# Designing a minibinder for a RelE/ParE family toxin

The target, a type II toxin-antitoxin system RelE/ParE family toxin from Flavobacteriaceae: MKNLVFTQEALFDVEEIVFWYENQRLGLSFDFELCLEAQLEYLLKNPNSFQLKYKNVKIIFLKRFPYGLHYIVEKNQIYVIGVFHTSKSPKNWNERIKSSK

The starting binder, 79 residues long: NEEEEIKEKLLEEAKEAIENLDFEGVVALADYMFEKGMDLAILRVFFAFRDAVNSTDDPEKKERLQKMFVEFLKFLRSR

Computed backbone of the complex, before any changes:
Amino acid sequence: MKNLVFTQEALFDVEEIVFWYENQRLGLSFDFELCLEAQLEYLLKNPNSFQLKYKNVKIIFLKRFPYGLHYIVEKNQIYVIGVFHTSKSPKNWNERIKSSK
Amino acid sequence: NEEEEIKEKLLEEAKEAIENLDFEGVVALADYMFEKGMDLAILRVFFAFRDAVNSTDDPEKKERLQKMFVEFLKFLRSR
């Protein structure tokens, strides 16, 4: 079974999203967290079942929230390198690849 | 292994601190887990807050836990 790892930038993405939703409504961030956790569990069980791909990066989307998990599958590890709003352009995605390494 | 057992014990202590409304304890444990490079530590603390709030039937305790989570988020942004 592969291990799931977030890069520091991906963890910061989650912190910013959680902060944003909690500022909109007390407790709303917990709904996001539920959807995030469910999608991480799906990712662990189905690492190659992605919705989109660019270069070596795979993308799956959360239910109910407009965010995608951007991740790389390696032999023993799955690296989540970003959690991006669906409105972000591919240019922004490529910038993350350069900085995450 | 021994490292994995330590990680799980720290997470359980964070869950207990949350349930006991011990904000300083949660912050100290989160800081320690960060300094030790524990993967997903912050995410697991977020999930623990969610679970504590969602499992609490007492409206007064639920509100205190929610306020504590907001203070924890402010702490994260200030460091």
């Amino acid at each position: 079974m592969k291990n799931l790892v977030f890069t520091q930038e991906a963890l910061f993405d989650v912190e910013e999203i959680v902060f944003w939703y909690e500022n909109q409504r007390l407790g709303l961030s917990f709904d996001f967290e539920l959807c995030l956790e469910a999608q991480l569990e799906y990712l662990l069980k189905n690492p190659n079942s992605f919705q989109l791909k660019y270069k070596n990066v795979k993308i799956i989307f959360l239910k109910r929230f407009p965010y995608g998990l951007h991740y790389i599958v390696e032999k023993n590890q799955i690296y989540v390198i970003g959690v991006f709003h669906t409105s972000k352009s591919p240019k922004n995605w490529n910038e993350r690849i350069k900085s995450s390494k | 292994n021994e490292e994995e057992e330590i990680k799980e014990k720290l997470l359980e202590e964070a869950k207990e601190a949350i349930e006991n409304l011990d904000f300083e304890g949660v912050v100290a444990l989160a800081d320690y887990m960060f300094e030790k490079g524990m993967d997903l530590a912050i995410l697991r603390v977020f999930f623990a807050f969610r679970d504590a709030v969602n499992s609490t039937d007492d409206p007064e305790k639920k509100e205190r836990l929610q306020k504590m989570f907001v203070e924890f988020l402010k702490f994260l942004r200030s460091r």

The target site runs from strand residues L4 and F6 across a helical surface, where hydrophobic L11, F12, V14, V18, F19 and F30 mingle with acidic E15, E22, E33 and E37. All structures and binding effects here come from computation, not experiment. Each step makes substitutions in the binder and is compared with the best design so far.

## Step 1

What does R77M, in helix 4, do?

Prediction: Binding is expected to weaken sharply. R77 forms a salt bridge with target E16 and touches F19. Methionine has no charge, but the variant cannot be placed reliably, so the cause is uncertain.

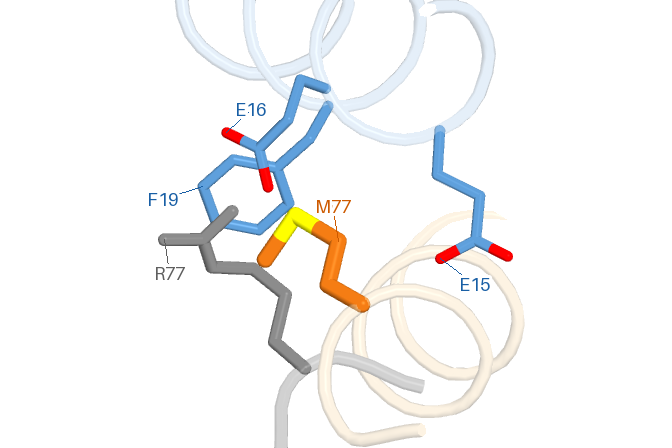
R77M, overlaid on the earlier pose, near target E15, E16 and F19 (old side chain gray, new orange, target blue). Each close-up shows one of several predicted models, with close polar atoms joined by dashes; only those that persist from model to model count as bonds in the text.

## Step 2

How do Q66H and R77K, both in helix 4, fare?

Prediction: The pair is predicted to strengthen binding, and both are kept. Q66 touches only target L26, whereas histidine also reaches F30 and hydrogen-bonds to E22 and the G27 backbone. K77 preserves arginine's contacts. The polar ring is the likelier contributor, though neither substitution is tested alone.

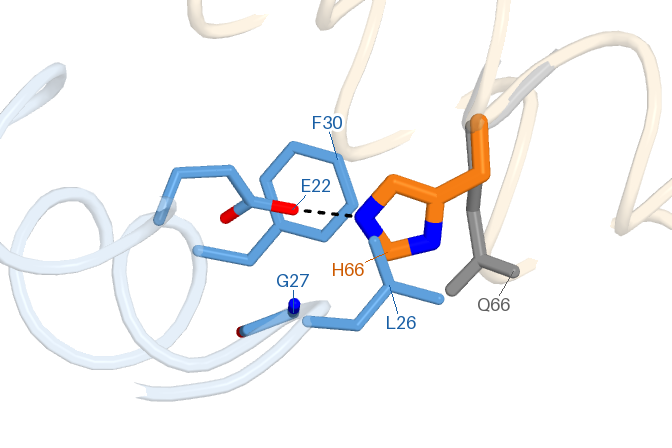
Q66H with target E22, L26, G27 and F30.

## Step 3

What follows from L76H and K77R, neighbors in helix 4?

Prediction: Predicted affinity decreases, and both are dropped. Position 76 still only grazes target E15, and position 77 still meets E16 and F19, so the contacts offer no explanation.

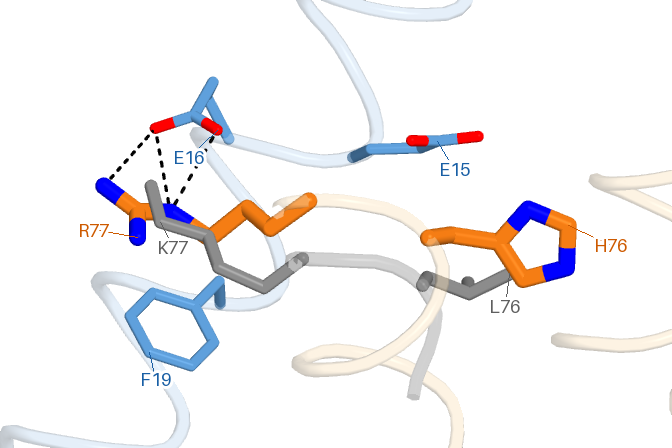
K77R and L76H with target E15, E16 and F19.

## Step 4

What happens with L43Y in helix 3?

Prediction: It is predicted to be very harmful. L43 nestles against target F6, L11 and V14, while the variant has no dependable bound arrangement. Tyrosine is probably too bulky or polar for this hydrophobic spot.

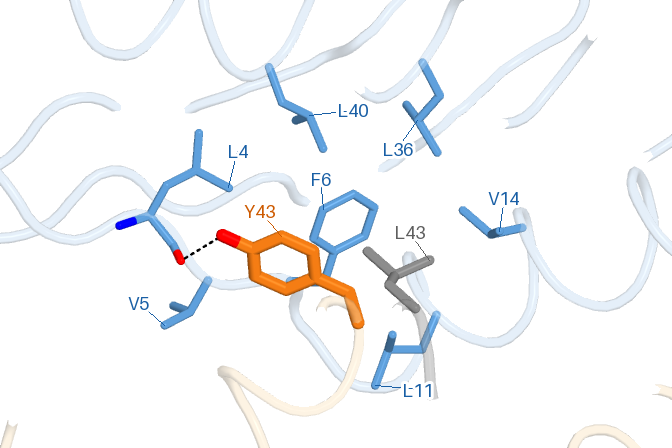
L43Y with target F6, L11, V14, L36 and L40.

## Step 5

How does F46I, in helix 3, affect binding?

Prediction: Predicted affinity increases greatly, and I46 is kept. F46 presses against target V14, E15 and V18; isoleucine only brushes E15, V18 and E33. Elsewhere, binder F34 gains target F12 and binder D39 gains F6 and Q8, although K77 loses its E16 salt bridge. Removing bulk may let the surrounding surfaces fit better.

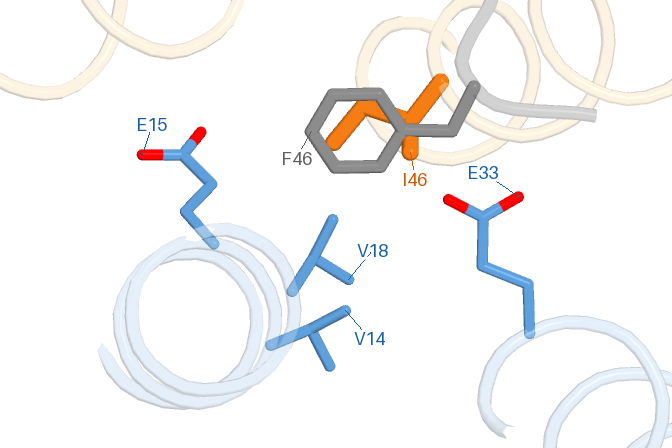
F46I with target V14, E15, V18 and E33.

## Step 6

What comes of I42V in helix 3 with L76I in helix 4?

Prediction: They are predicted to weaken binding and are discarded. V42 still touches target L11, and I76 adds F12 to its E15 contact, but binder R79 loses a salt bridge with E15. The shorter valine may cover L11 less well.

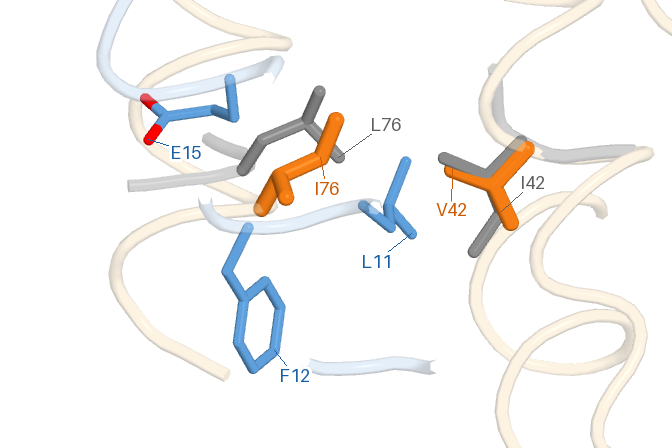
L76I and I42V with target L11, F12 and E15.

## Step 7

With I46 now nearby in helix 3, what does L43Y do?

Prediction: Again, predicted affinity falls steeply. Leucine lies against target F6 and V14, and the tyrosine variant still has no trustworthy placement. Shrinking residue 46 apparently makes no room for it.

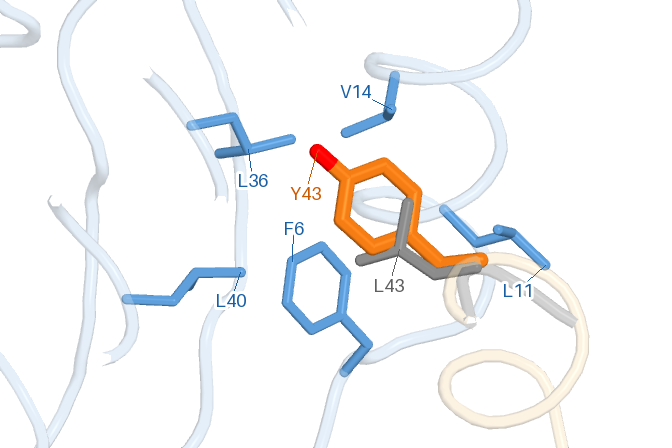
L43Y, overlaid on the earlier pose, near target F6, L11, V14, L36 and L40.

## Step 8

How do I42L and R50V, both in helix 3, fare?

Prediction: Binding is predicted to weaken greatly, so neither stays. L42 retains target L11. R50 lies along target F30 and L34 and forms salt bridges with E33 and E37, whereas valine touches just S29 and F30. Binder D51 also ends up near the like-charged E33. Losing the positive charge probably matters most.

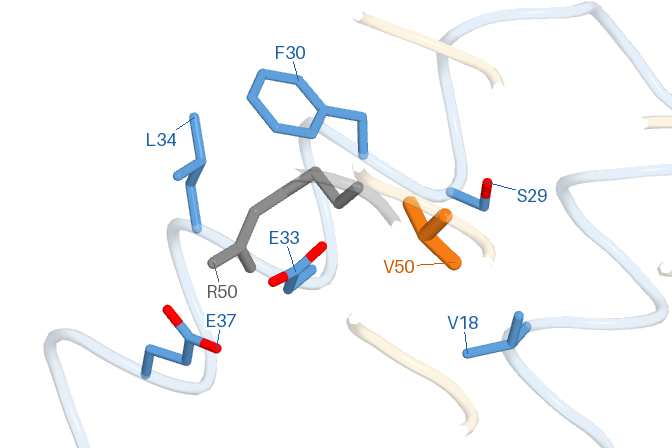
R50V with target S29, F30, E33, L34 and E37.

## Step 9

What about D39L in helix 3 with H66I in helix 4?

Prediction: This combination is predicted to be very harmful and is dropped. L39 keeps aspartate's contacts with target F6, T7, Q8 and L11. I66 cannot hydrogen-bond to target E22, loses F30 and only skims L26, making it the stronger suspect.

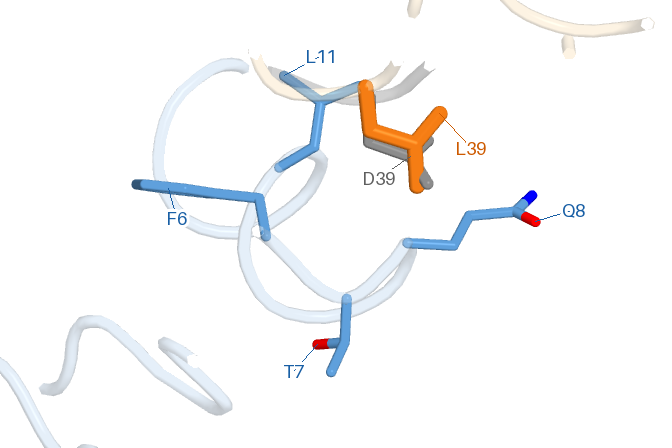
D39L with target F6, T7, Q8 and L11.

## Step 10

What do F69M and L76Q do in helix 4?

Prediction: Predicted affinity decreases sharply, and both are rejected. M69 still meets target E22 and F30, and Q76 still meets E15. However, binder F34 loses target F12, and D39 loses F6 and Q8. Polar glutamine may unsettle the local packing.

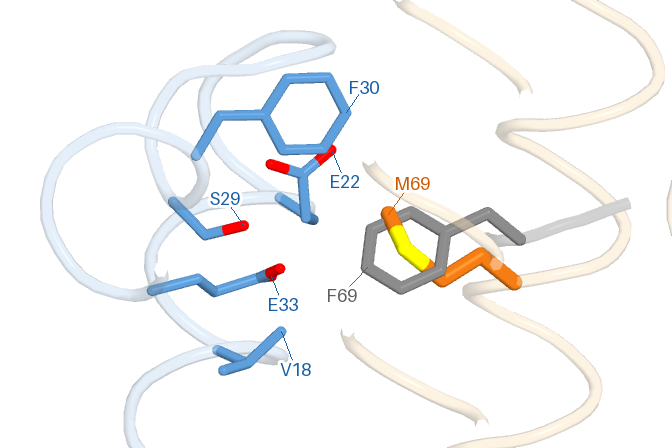
F69M with target V18, E22, F30 and E33.

## Step 11

How does D39Y in helix 3 fare alongside L76I in helix 4?

Prediction: The pair is predicted to be helpful and is carried forward. Y39 meets target F6, T7, Q8 and L11, as aspartate does, but its ring plausibly covers them better. I76 adds target F12, and binder L43 gains L36. Since L76I also appears in the unfavorable step 6, its partner seems to matter.

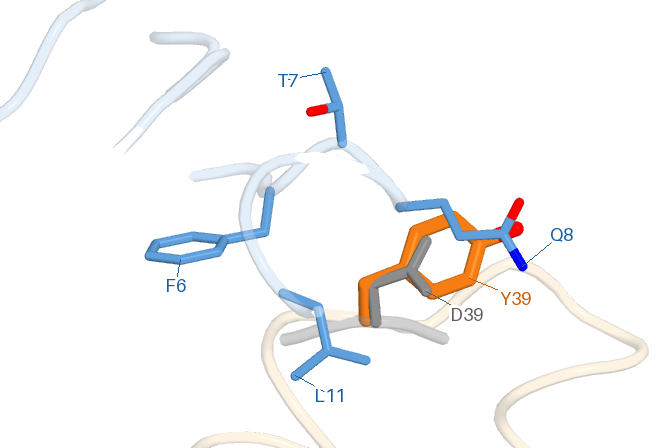
D39Y with target F6, T7, Q8 and L11.

## Step 12

What is the effect of R79L, in the binder's terminal loop?

Prediction: It is predicted to be harmless, without benefit, so R79 stays. Leucine rests against target F12, which arginine hardly reaches. An added contact at the chain's end seems to count for little.

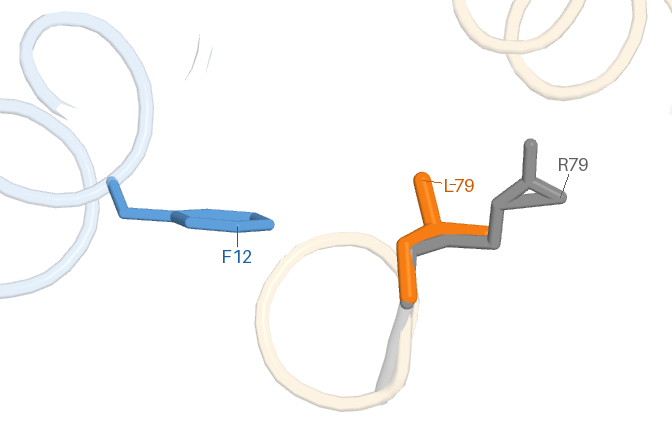
R79L with target F12.

## Step 13

What follows from F34Y in helix 2 with K77L in helix 4?

Prediction: Predicted affinity is about the same, and neither is adopted. Y34 trades target F12 for a hydrogen bond to E15. L77 gives up lysine's salt bridge, now with E15, but touches F12, E15, E16 and F19. These exchanges may cancel, and a charge at 77 appears dispensable here.

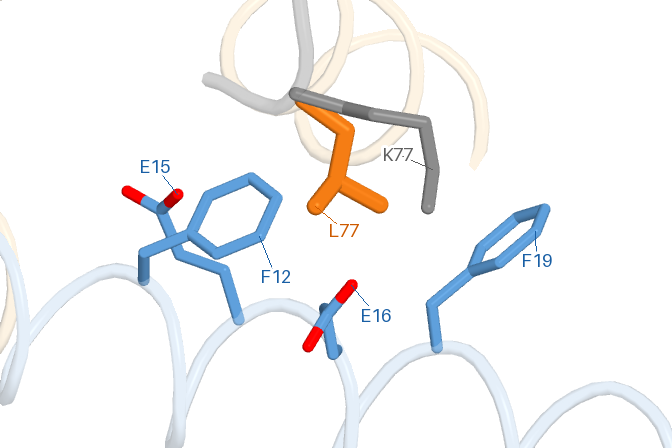
K77L with target F12, E15, E16 and F19.

## Step 14

How do Y39F and R50F, both in helix 3, affect binding?

Prediction: They are predicted to weaken binding greatly and are dropped. F39 keeps tyrosine's partners. F50 touches target E22, S29, F30 and E33 but forms no salt bridges, suggesting that bulk cannot replace charge.

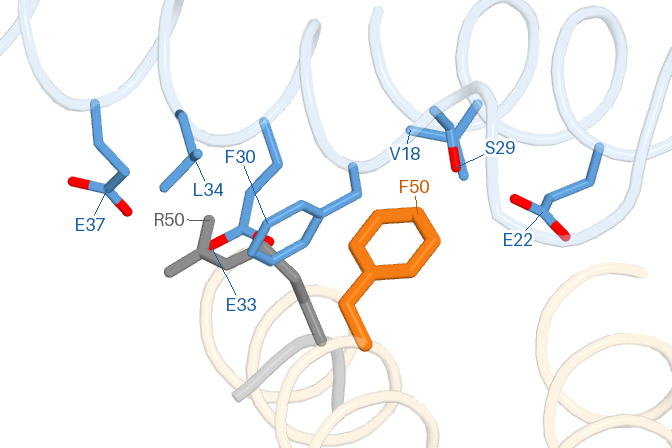
R50F with target E22, S29, F30, E33 and E37.

## Step 15

What about L40Y in helix 3 with R79Q at the terminus?

Prediction: Little change in binding is expected, so the best design so far stands. Like leucine, Y40 lies against target L4 and F6, while position 79 still just grazes F12. Position 40 apparently has room for a ring.

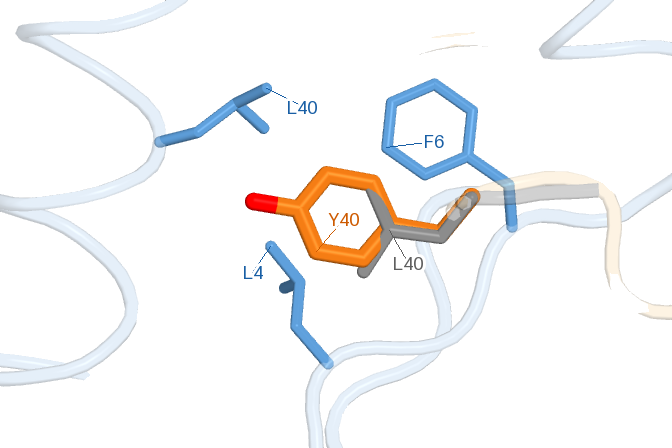
Binder L40Y with target L4, F6 and L40.

## Step 16

What do R50S in helix 3 and K77N in helix 4 do?

Prediction: Predicted affinity decreases, and both are discarded. S50 offers a hydrogen bond to target E33 in place of arginine's salt bridges and packing. N77 loses F19 and the E15 salt bridge. Either could contribute, though every variant lacking R50 fares poorly.

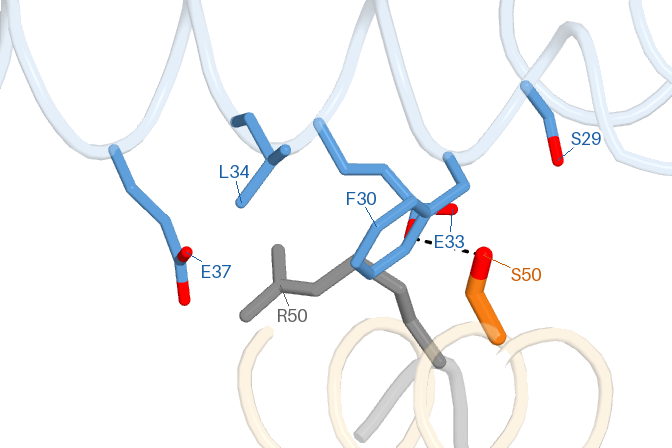
R50S with target F30, E33, L34 and E37.

## Step 17

How does F69M in helix 4 fare with terminal R79Q?

Prediction: The pair is predicted to be neutral and is not kept. M69 loses target V18 but retains E22 and F30, and Q79 remains marginal. This points toward L76Q as the problem in step 10, although the surrounding design differs.

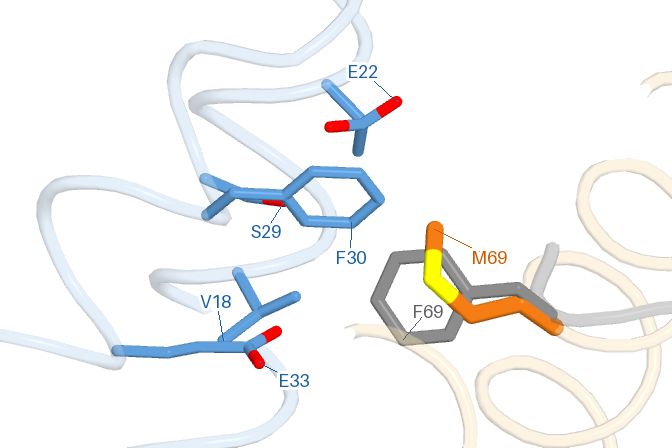
F69M with target V18, E22, F30 and E33.

## Step 18

What comes of N54L in helix 3 with F69V in helix 4?

Prediction: Predicted affinity holds roughly level, and neither is retained. V69 gives up steady contact with target V18, E22 and F30, while L54 turns a glancing touch of F30 into packing. One may offset the other, or the ring at 69 may be inessential.

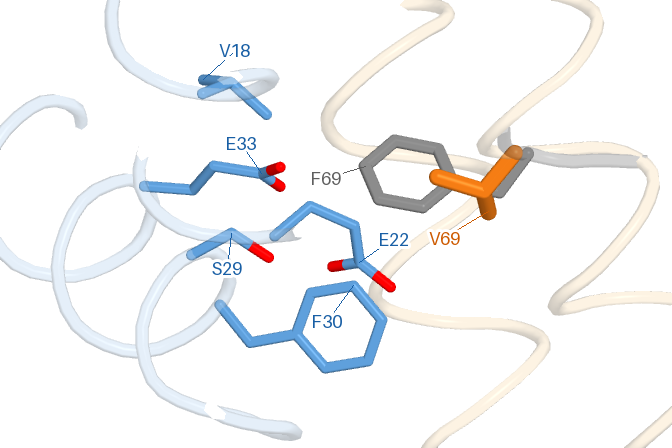
F69V with target V18, E22, F30 and E33.

## Step 19

What happens when Y39D and H66Q restore starting residues in helices 3 and 4?

Prediction: The reversal is predicted to be very harmful and is rejected. D39 loses target T7, Q66 makes no lasting target contact, and binder F34 loses L11 and F12. This supports Y39 and H66 jointly, without separating their effects.

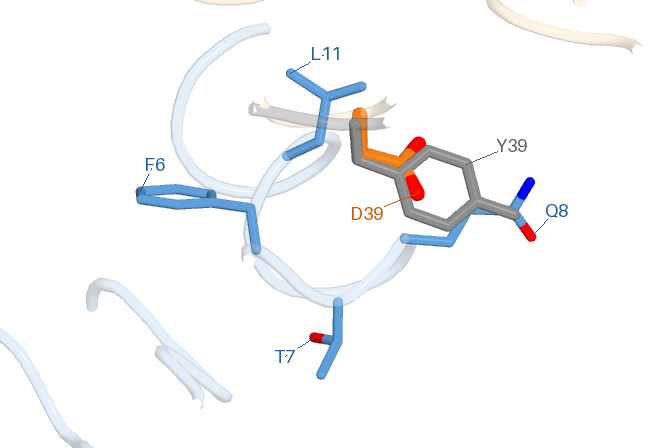
Y39D with target F6, T7, Q8 and L11.

## The final design

The best design comes from step 11 and carries D39Y, F46I, Q66H, L76I and R77K. It is predicted to bind far better than the start, with a confidently modelled interface.

Its sequence: NEEEEIKEKLLEEAKEAIENLDFEGVVALADYMFEKGMYLAILRVIFAFRDAVNSTDDPEKKERLHKMFVEFLKFIKSR

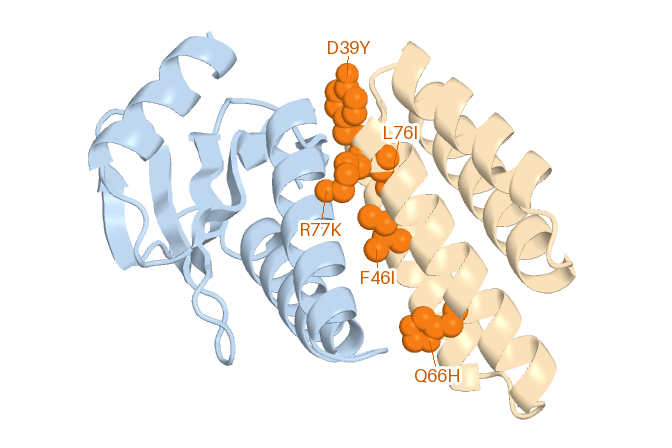
The final complex, with the target pale blue, the binder pale orange and side chains differing from the start as orange spheres.

## What this target wants

The predictions favor hydrophobic coverage of target F6, L11 and V14, supplied by binder Y39, I42 and L43. Position 43 suits leucine and rejects tyrosine, and position 46 does much better with isoleucine than phenylalanine.

Near target F30, the predictions favor side chains that combine packing with polar bonds: R50 pairs with E33 and E37, and H66 hydrogen-bonds to E22. Around target F12, E15 and F19, binder F34, L73, I76 and K77 complete the interface.

Positions 40, 69 and 79 appear more forgiving. The predictions argue against methionine at 77 in the starting design and, from paired substitutions only, against uncharged residues at 50, replacing H66, and polar residues at 76.